# Side-chain changes in a minibinder against a molybdopterin converting factor subunit

The target was the small subunit of molybdopterin converting factor from Halobacteria, a sulfur carrier in molybdenum cofactor biosynthesis.

Target sequence, possibly one domain of the protein: MELTVYGPLRGVTGSKTASLPDVDHQASVQTVLERFVEQYPGADAQLFDDAGTLRASVRVLVDGERAAPDTPCPSTAEVSLIPAAQGG

Starting minibinder of 93 residues: SQEEKAQKLVEELKKFINLAKNKFGDKEVADKLFELMEKFANSVKDGISEEELEEILIKTMMQVDDIYDKFSDDEEMRQSRANVWAAYAKYMQ

Co-folded model of the target and the binder:
């Protein structure tokens, strides 16, 4: 699975795209982002709050459509991550 | 105010657009970004729904990086991009 990252996330990944190996074909957006943070721990604060909840200002696009954390994210989807403003 | 944050974001977007046009040599290189920026600015003044406004803004920010990718080793473009994303962060707070 490949994700396109925007803004400050590129400082964490070092590139505009990030590859996530071995993501379940039935994974949700939440699962995909948890795997992304496993590979790029520096992204944790930009994506998740202290409770482990996806920050409300993070925008995830799946095939160009804004997606919720429980949205199915097939391995063939085009995924884009737009980071939150750093909260508090 | 939120209007002041939006105005700052539009100002930084204008700087980025002008810089890209001057460096790329193709006056159309940033036409989509300019259109999205104007739509954002007008929509702020018109008071449209927050959902619609954020949809326009997200497309605008993605275009910033799509254009930036054409100049990936240019320090002036890098700094301008950073300024745009900083203004976006303030607006989204």
């Amino acid at each position: 699975m490949e994700l396109t990252v925007y803004g400050p996330l590129r400082g964490v990944t070092g590139s505009k795209t990030a590859s996530l190996p071995d993501v379940d074909h039935q994974a949700s957006v939440q699962t995909v982002l948890e795997r992304f943070v496993e590979q790029y721990p520096g992204a944790d604060a930009q994506l998740f709050d202290d409770a482990g909840t996806l920050r409300a200002s993070v925008r995830v696009l799946v095939d160009g459509e804004r997606a919720a954390p429980d949205t199915p994210c097939p391995s063939t989807a085009e995924v884009s991550l737009i980071p939150a403003a750093q909260g508090g | 105010s939120q209007e002041e944050k939006a105005q700052k974001l539009v100002e930084e977007l204008k700087k980025f657009i002008n810089l890209a046009k001057n460096k790329f040599g193709d006056k159309e290189v940033a036409d989509k970004l300019f259109e999205l920026m104007e739509k954002f600015a007008n929509s702020v003044k018109d008071g449209i729904s927050e959902e619609e406004l954020e949809e326009i803004l997200i497309k605008t920010m993605m275009q910033v990086d799509d254009i930036y990718d054409k100049f990936s080793d240019d320090e002036e473009m890098r700094q301008s991009r950073a300024n745009v994303w900083a203004a976006y962060a303030k607006y989204m707070q």

The site on the target comprised Tyr6, Gly7, Pro8, Arg10 and Lys16 near the amino terminus, the strand residues Arg59, Leu61 and Ile82, the loop residues Ser57 and Arg66, and a tail running from Pro83 to Gln86. The binder faced it with its third and fourth helices.

All structures and binding effects described here were computed, and would need confirming by experiment. Each trial was compared with the working design, the best variant up to that point.

## Trial 1: Y88I

Tyr88, on binder helix 4, only grazed the target's Ile82 and Pro83. According to the model, replacing it with isoleucine probably lowered affinity, and the change was dropped. Ile88 found no lasting partner, and binder Ile58 lost its packing against target Ile82. A shorter, beta-branched side chain may have been unable to reach across the gap.

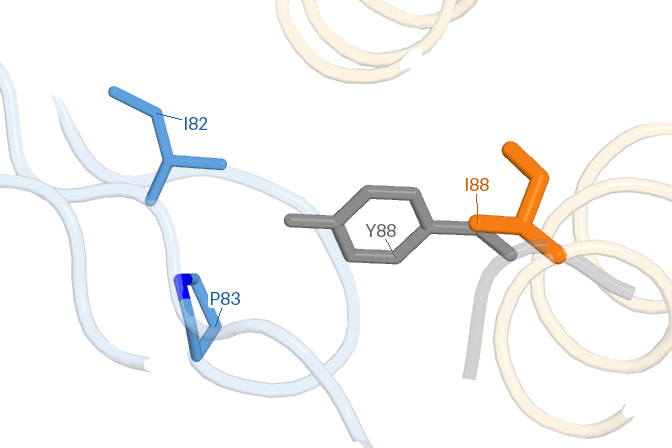
Y88I beside target Ile82 and Pro83, with the old side chain gray, the new one orange and target residues blue. In every panel, a dashed line is a polar contact in that particular model; some don't hold up in repeat predictions, and the text doesn't count them.

## Trial 2: Y88R

The same tyrosine, at the fringe of target Ile82 and Pro83, became arginine. Carrying Y88R, the binder was essentially unchanged in predicted binding, so tyrosine stayed. Arg88 donated a hydrogen bond to the backbone of target Pro83, which suggested that a long polar side chain could stand in for the ring.

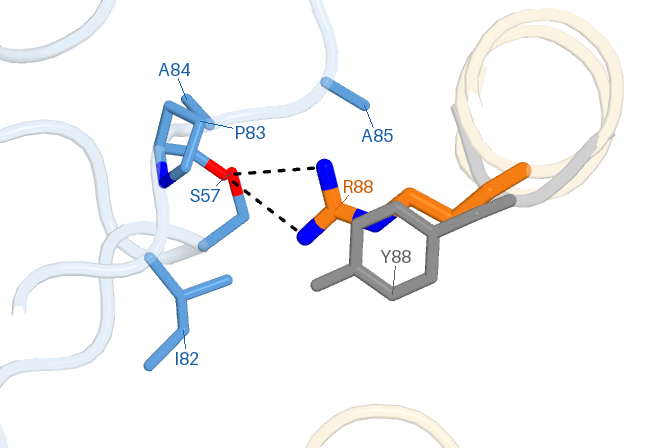
Y88R with target Ser57 and Ile82 through Ala85.

## Trial 3: Q93N

The binder's terminal Gln93, which brushed target Ala85 and Gln86, was shortened to asparagine. The Q93N variant performed better than the working design in the predictions and took its place. Asn93 hydrogen-bonded to the backbone of target Ala84. Binder Tyr88 also settled against target Ile82 and Ala84, and binder Glu54 gained a salt bridge to target Arg66. Removing a methylene probably placed the amide where it could engage the target's tail.

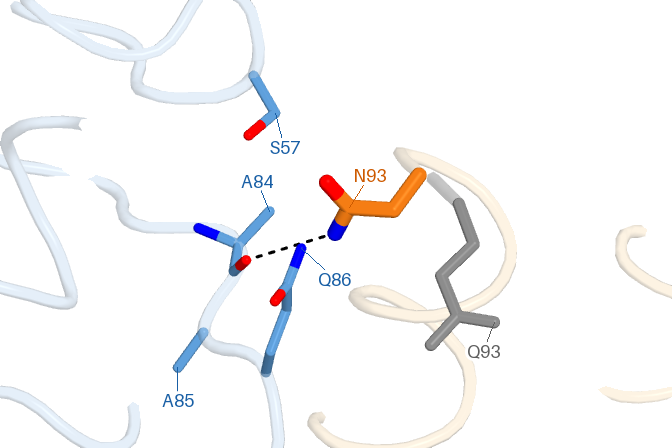
Q93N with target Ser57, Ala84, Ala85 and Gln86.

## Trial 4: D65Q

Asp65, on binder helix 3, lay against target Tyr6 and Arg10, forming a salt bridge with that arginine and a hydrogen bond with the target's Gly7 backbone. The model indicated that glutamine here probably lowered affinity sharply, and aspartate was retained. The variant could not be placed reliably on the target. Longer and uncharged, glutamine presumably upset both the ion pair and the geometry of the backbone bond.

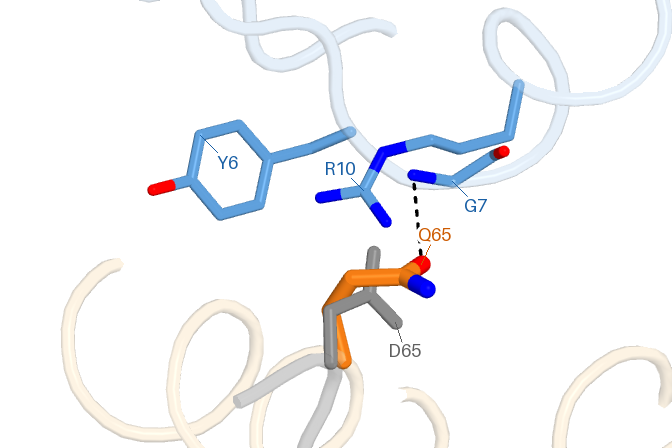
D65Q with target Tyr6, Gly7 and Arg10.

## Trial 5: D69G and Y88H

Asp69 on binder helix 3, salt-bridged to target Arg10 and Lys16, became glycine, while binder Tyr88, resting on target Ile82 and Ala84, became histidine. With both changes, the binder was about level with the working design in computed binding, and neither was kept.

Gly69 had no persistent contact, and binder Ala89 parted from target Ala84. His88 stayed against Ala84 and hydrogen-bonded to target Arg59. Either both changes mattered little, or a gain at one position offset a loss at the other.

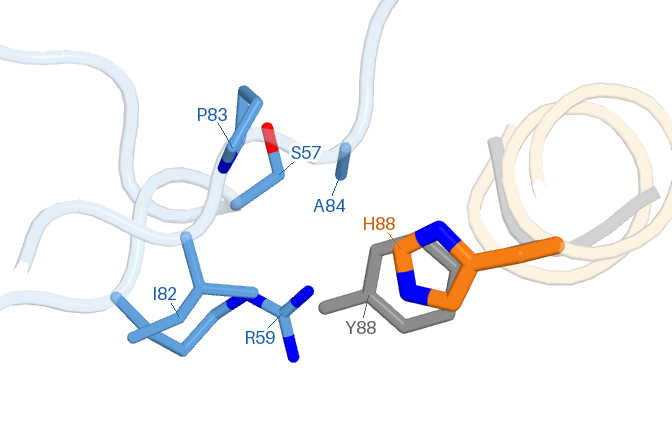
Y88H with target Ser57, Arg59, Ile82, Pro83 and Ala84.

## Trial 6: Y88V and N93K

Valine replaced binder Tyr88, which lay on target Ile82 and Ala84, and lysine replaced binder Asn93, which bonded to the Ala84 backbone. The variant was predicted to perform far worse than the working design and was set aside.

Val88 lost touch with the target, and Lys93 merely skimmed target Ala56, Ser57 and Arg59. Farther away, binder Arg81 let go of target Gly7 and binder Asp65 stopped packing against target Arg10, although binder Asp66 gained salt bridges to target Arg10 and Lys16. Releasing the tail may have shifted the whole binder, but neither change could be blamed alone.

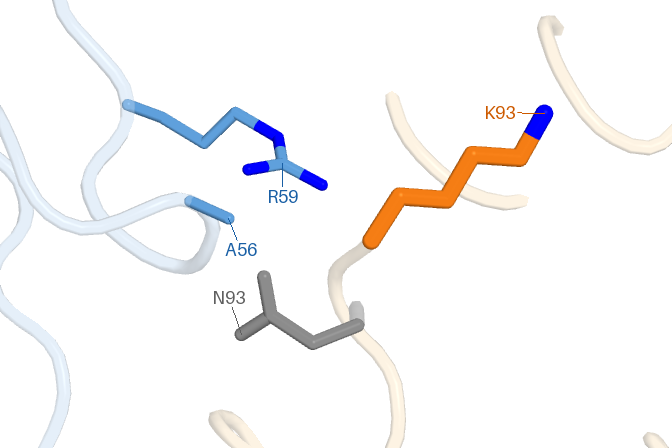
N93K with target Ala56 and Arg59, the old binder laid onto the new pose.

## Trial 7: R81L

Arg81, on binder helix 4, lay against target Gly7 and hydrogen-bonded to its backbone, close to the like charge of target Arg10. By the model's estimate, a change to leucine probably reduced affinity, so arginine remained. Leu81 made no stable contact. The backbone bond was apparently worth more than any relief from charge repulsion.

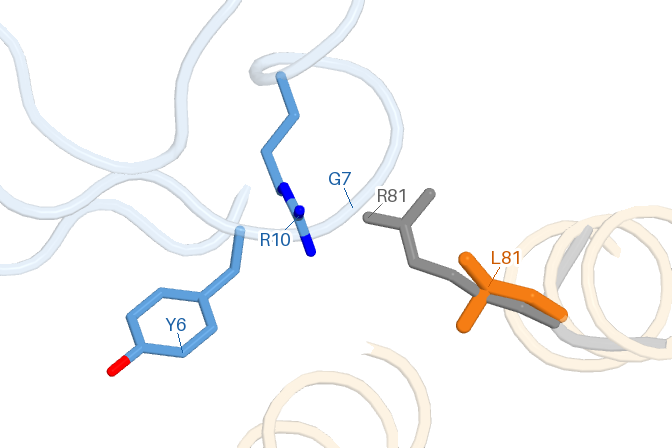
R81L with target Tyr6, Gly7 and Arg10.

## Trial 8: M61Q and M62I

On binder helix 3, Met61, which had no regular target partner, became glutamine, and Met62, which touched target Tyr6, Leu61 and Ile82, became isoleucine. Carrying this pair, the binder was improved in predicted binding and became the working design.

Gln61 also stayed clear of the target, Ile62 kept only the contact with target Tyr6, and binder Ala89 came to rest on target Gln86. These contacts did not readily explain the gain. Isoleucine has less flexibility to lose on binding than methionine, which may have helped, but neither change was tested alone.

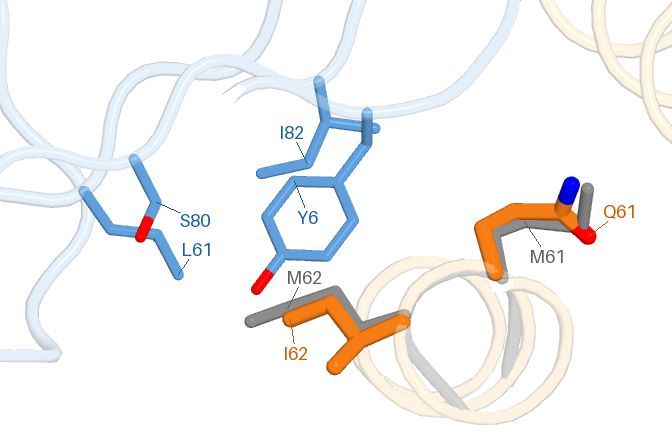
M62I and M61Q with target Tyr6, Leu61, Ser80 and Ile82.

## Trial 9: R81D

Binder Arg81, still bonded to target Gly7 and near target Arg10, was reversed in charge by a change to aspartate. The R81D variant fared far worse than the working design in the calculations and was discarded. No dependable arrangement of the complex emerged. Although a carboxylate might have attracted Arg10, it could supply neither arginine's reach nor its hydrogen-bond donors, a likely reason for the loss.

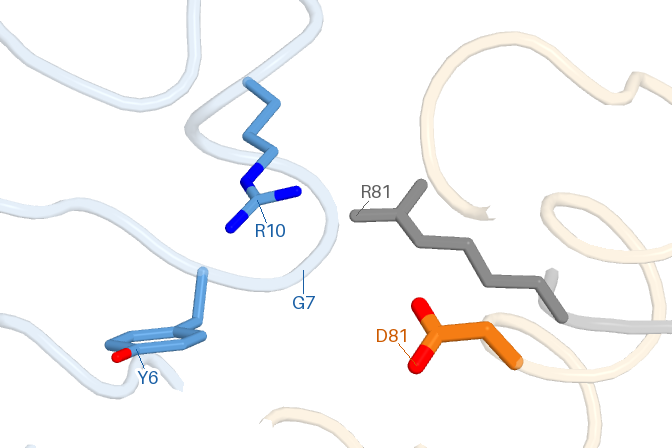
R81D with target Tyr6, Gly7 and Arg10, the variant laid onto the earlier design's pose.

## Trial 10: I62Y

Binder Ile62, in contact with target Tyr6, was enlarged to tyrosine. In the model, I62Y probably cut affinity severely, and isoleucine was kept. The binding geometry was too uncertain for contacts to be assigned. Since methionine and isoleucine had both been accommodated, the rigid ring was plausibly too bulky for this space.

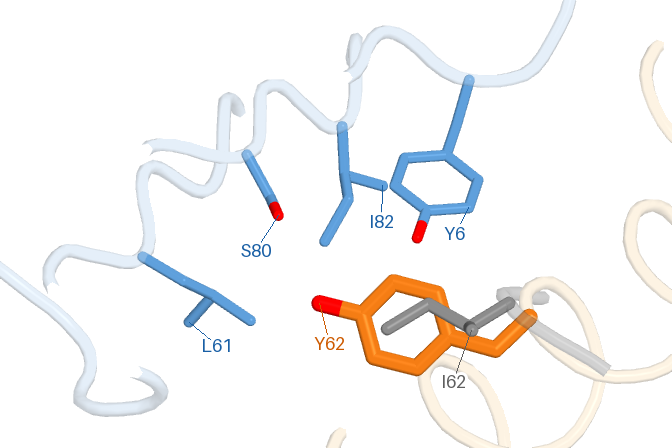
I62Y with target Tyr6, Leu61, Ser80 and Ile82.

## Trial 11: T60I and N93Q

Thr60 on binder helix 3, without a consistent target contact, became isoleucine. Binder Asn93, by then hydrogen-bonded to target Ser57 and the Ala84 backbone, returned to glutamine. So altered, the binder was impaired in modelled binding, and the working design stood.

Ile60 remained disengaged, and Gln93 only brushed target Gln86. Binder Trp85 gained contact with target Pro83, but binder Tyr88 and Ala89 lost their packing against target Ile82 and Ala84, respectively. The result agreed with the preference for asparagine in trial 3, though T60I may have contributed.

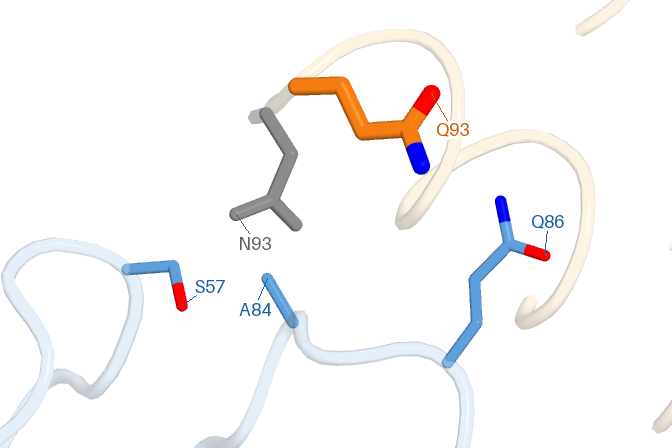
N93Q with target Ser57, Ala84 and Gln86.

## Trial 12: D69F

Phenylalanine replaced binder Asp69, which in this design formed a salt bridge with target Arg10. The D69F variant performed far below the working design in the predictions and was not adopted. It yielded no trustworthy model of the complex. Because glycine had been tolerated here alongside Y88H, lost charge was perhaps only part of the cause, and a large nonpolar ring probably suited this basic patch poorly.

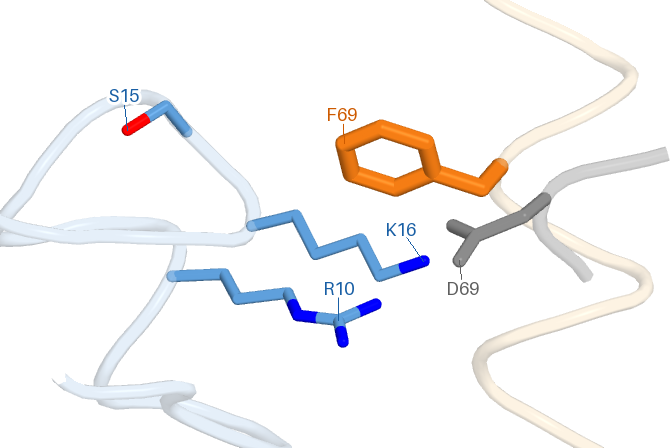
D69F with target Arg10, Ser15 and Lys16.

## Trial 13: R81M

Binder Arg81, the partner of the target's Gly7 backbone, was changed to methionine. The calculations pointed to a probable large fall in affinity, and arginine stayed. The variant's position on the target was left unresolved. Methionine is long and flexible but cannot donate a side-chain hydrogen bond, so length alone seemed insufficient.

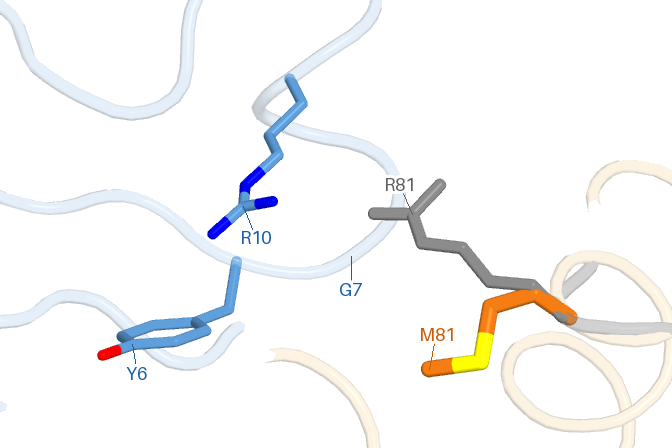
R81M with target Tyr6, Gly7 and Arg10, the variant laid onto the earlier design's pose.

## Trial 14: R81A and K90R

On binder helix 4, alanine replaced Arg81 opposite target Gly7, and arginine replaced Lys90, which lightly touched target Gln86. Carrying both, the binder was greatly impaired in predicted binding, and the pair was rejected. No reliable contacts could be read. Loss of the Gly7 bond would fit the earlier changes at position 81, although this trial by itself could not apportion the effect.

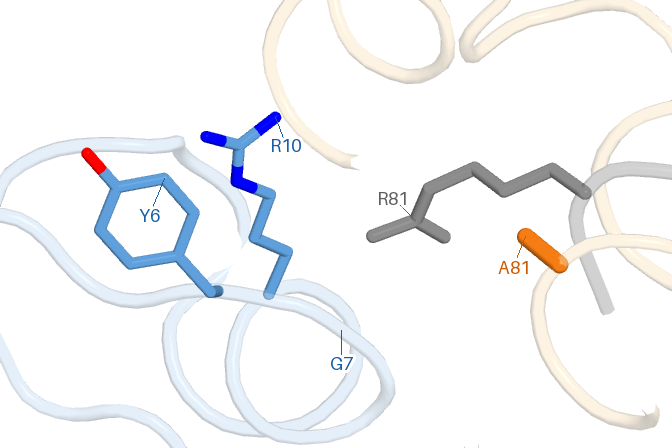
R81A with target Tyr6, Gly7 and Arg10.

## Trial 15: W85D

Trp85, on binder helix 4, spread across target Tyr6, Gly7, Pro8 and Ile82. With aspartate in its place, the variant was computed to perform far worse than the working design, which kept its tryptophan. The model found no convincing way to seat the binder. A small charged group probably left this largely nonpolar surface uncovered and would itself have been costly to bury.

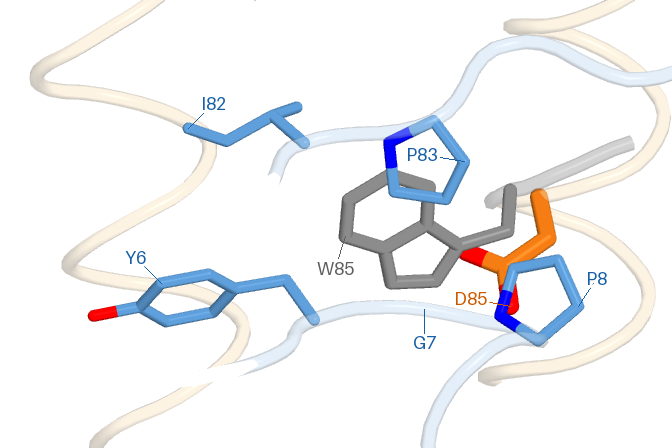
W85D with target Tyr6, Gly7, Pro8, Ile82 and Pro83, the variant laid onto the earlier design's pose.

## Trial 16: E54D

Glu54, on binder helix 3, formed a salt bridge with target Arg59. According to the model, shortening it to aspartate probably raised affinity, and E54D entered the working design. Asp54 packed against target Arg59 and paired with both that residue and target Arg66. The shorter side chain may have held the same charge more snugly beside these arginines.

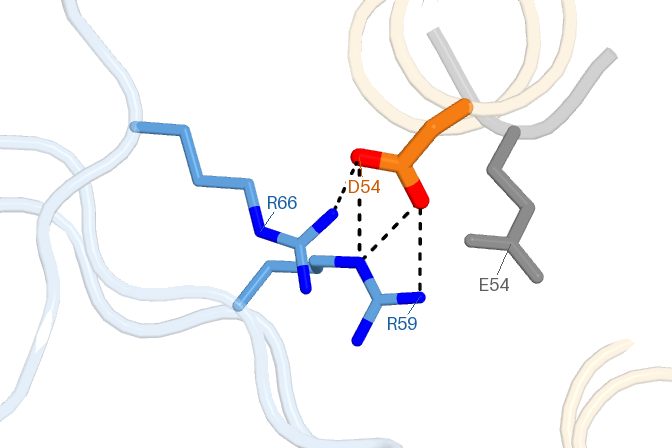
E54D with target Arg59 and Arg66.

## Trial 17: D54E and K90V

Binder Asp54, paired with target Arg59 and Arg66, reverted to glutamate, while binder Lys90, at the edge of target Gln86, became valine. With these changes the binder was expected to bind less well than the working design, and neither was carried forward.

Glu54 bridged to both arginines but no longer packed against Arg59. Val90 had no lasting contact, and binder Met92 came away from target Ser57. Aspartate's advantage in trial 16 therefore seemed to lie in closer fit more than in the Arg66 bridge, though K90V may have added to the loss here.

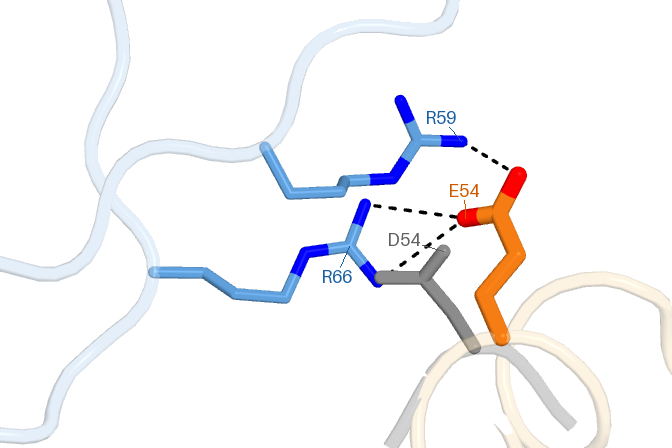
D54E with target Arg59 and Arg66.

## Trial 18: K90R

Binder Lys90, in glancing contact with target Gln86, was changed to arginine on its own. The K90R variant performed about on par with the working design in the predictions, and lysine was retained. Arg90 met Gln86 just as lightly, as might be expected of a conservative change at the rim. This pointed to R81A as the likely cause of the loss in trial 14.

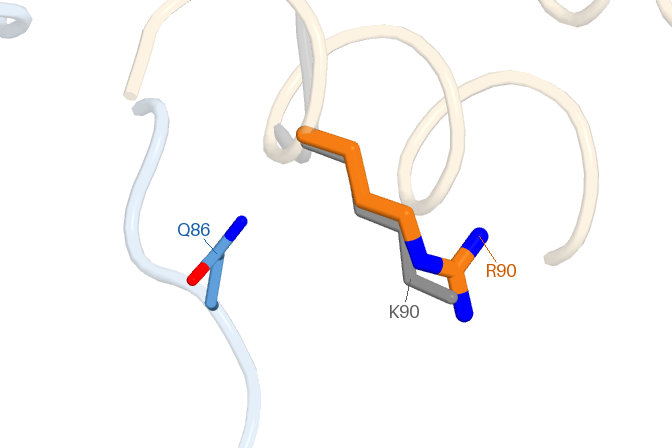
K90R with target Gln86.

## The resulting design

The best design overall came from trial 16. It carried E54D, M61Q, M62I and Q93N, its interface was modelled with confidence, and its predicted binding was far better than that of the starting design.

Final sequence: SQEEKAQKLVEELKKFINLAKNKFGDKEVADKLFELMEKFANSVKDGISEEELDEILIKTQIQVDDIYDKFSDDEEMRQSRANVWAAYAKYMN

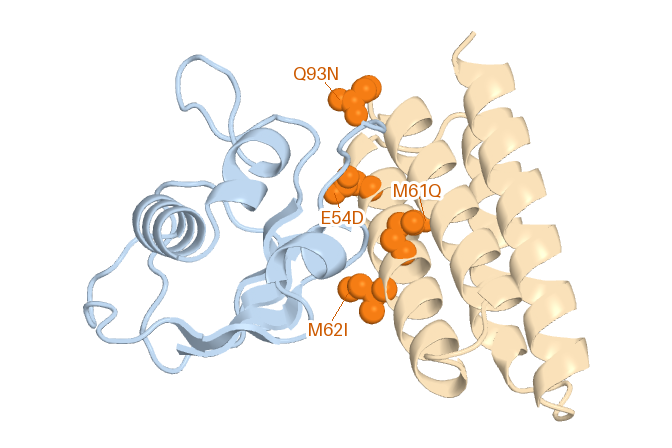
The whole final complex, with the target pale blue, the binder pale orange and the side chains that differ from the start as orange spheres.

## What the target wanted from a binder

The predictions favored a binder anchored around target Tyr6, Gly7 and Arg10. Binder Asp65 supplied a short acid for Arg10 and the Gly7 backbone, binder Arg81 a long hydrogen-bond donor for that same glycine, and binder Trp85 a broad ring for the adjoining nonpolar surface. Every replacement tried at these positions lowered predicted binding. Beside them, the favored binder had aliphatic side chains: Ile62 against target Tyr6, introduced together with Gln61, and Ile58, never varied, against target Arg59 and Leu61.

Toward the edges, the predictions preferred short polar residues, with aspartate at binder position 54 for target Arg59 and Arg66, and asparagine at 93 for target Ser57 and Ala84. Binder position 88 appeared to need enough reach to meet the target's tail, which binder Ala89 and Met92 also lined. Tyrosine and arginine both served there, as did histidine in a paired change. Binder Asp69 complemented target Arg10 and Lys16 but may have been dispensable, and position 90 accepted lysine or arginine.

The predictions argued against bulky rings at binder positions 62 and 69, short beta-branched residues at 88, a neutral amide at 65, a small acid at 85, and giving up Arg81 merely because it lay near another positive charge.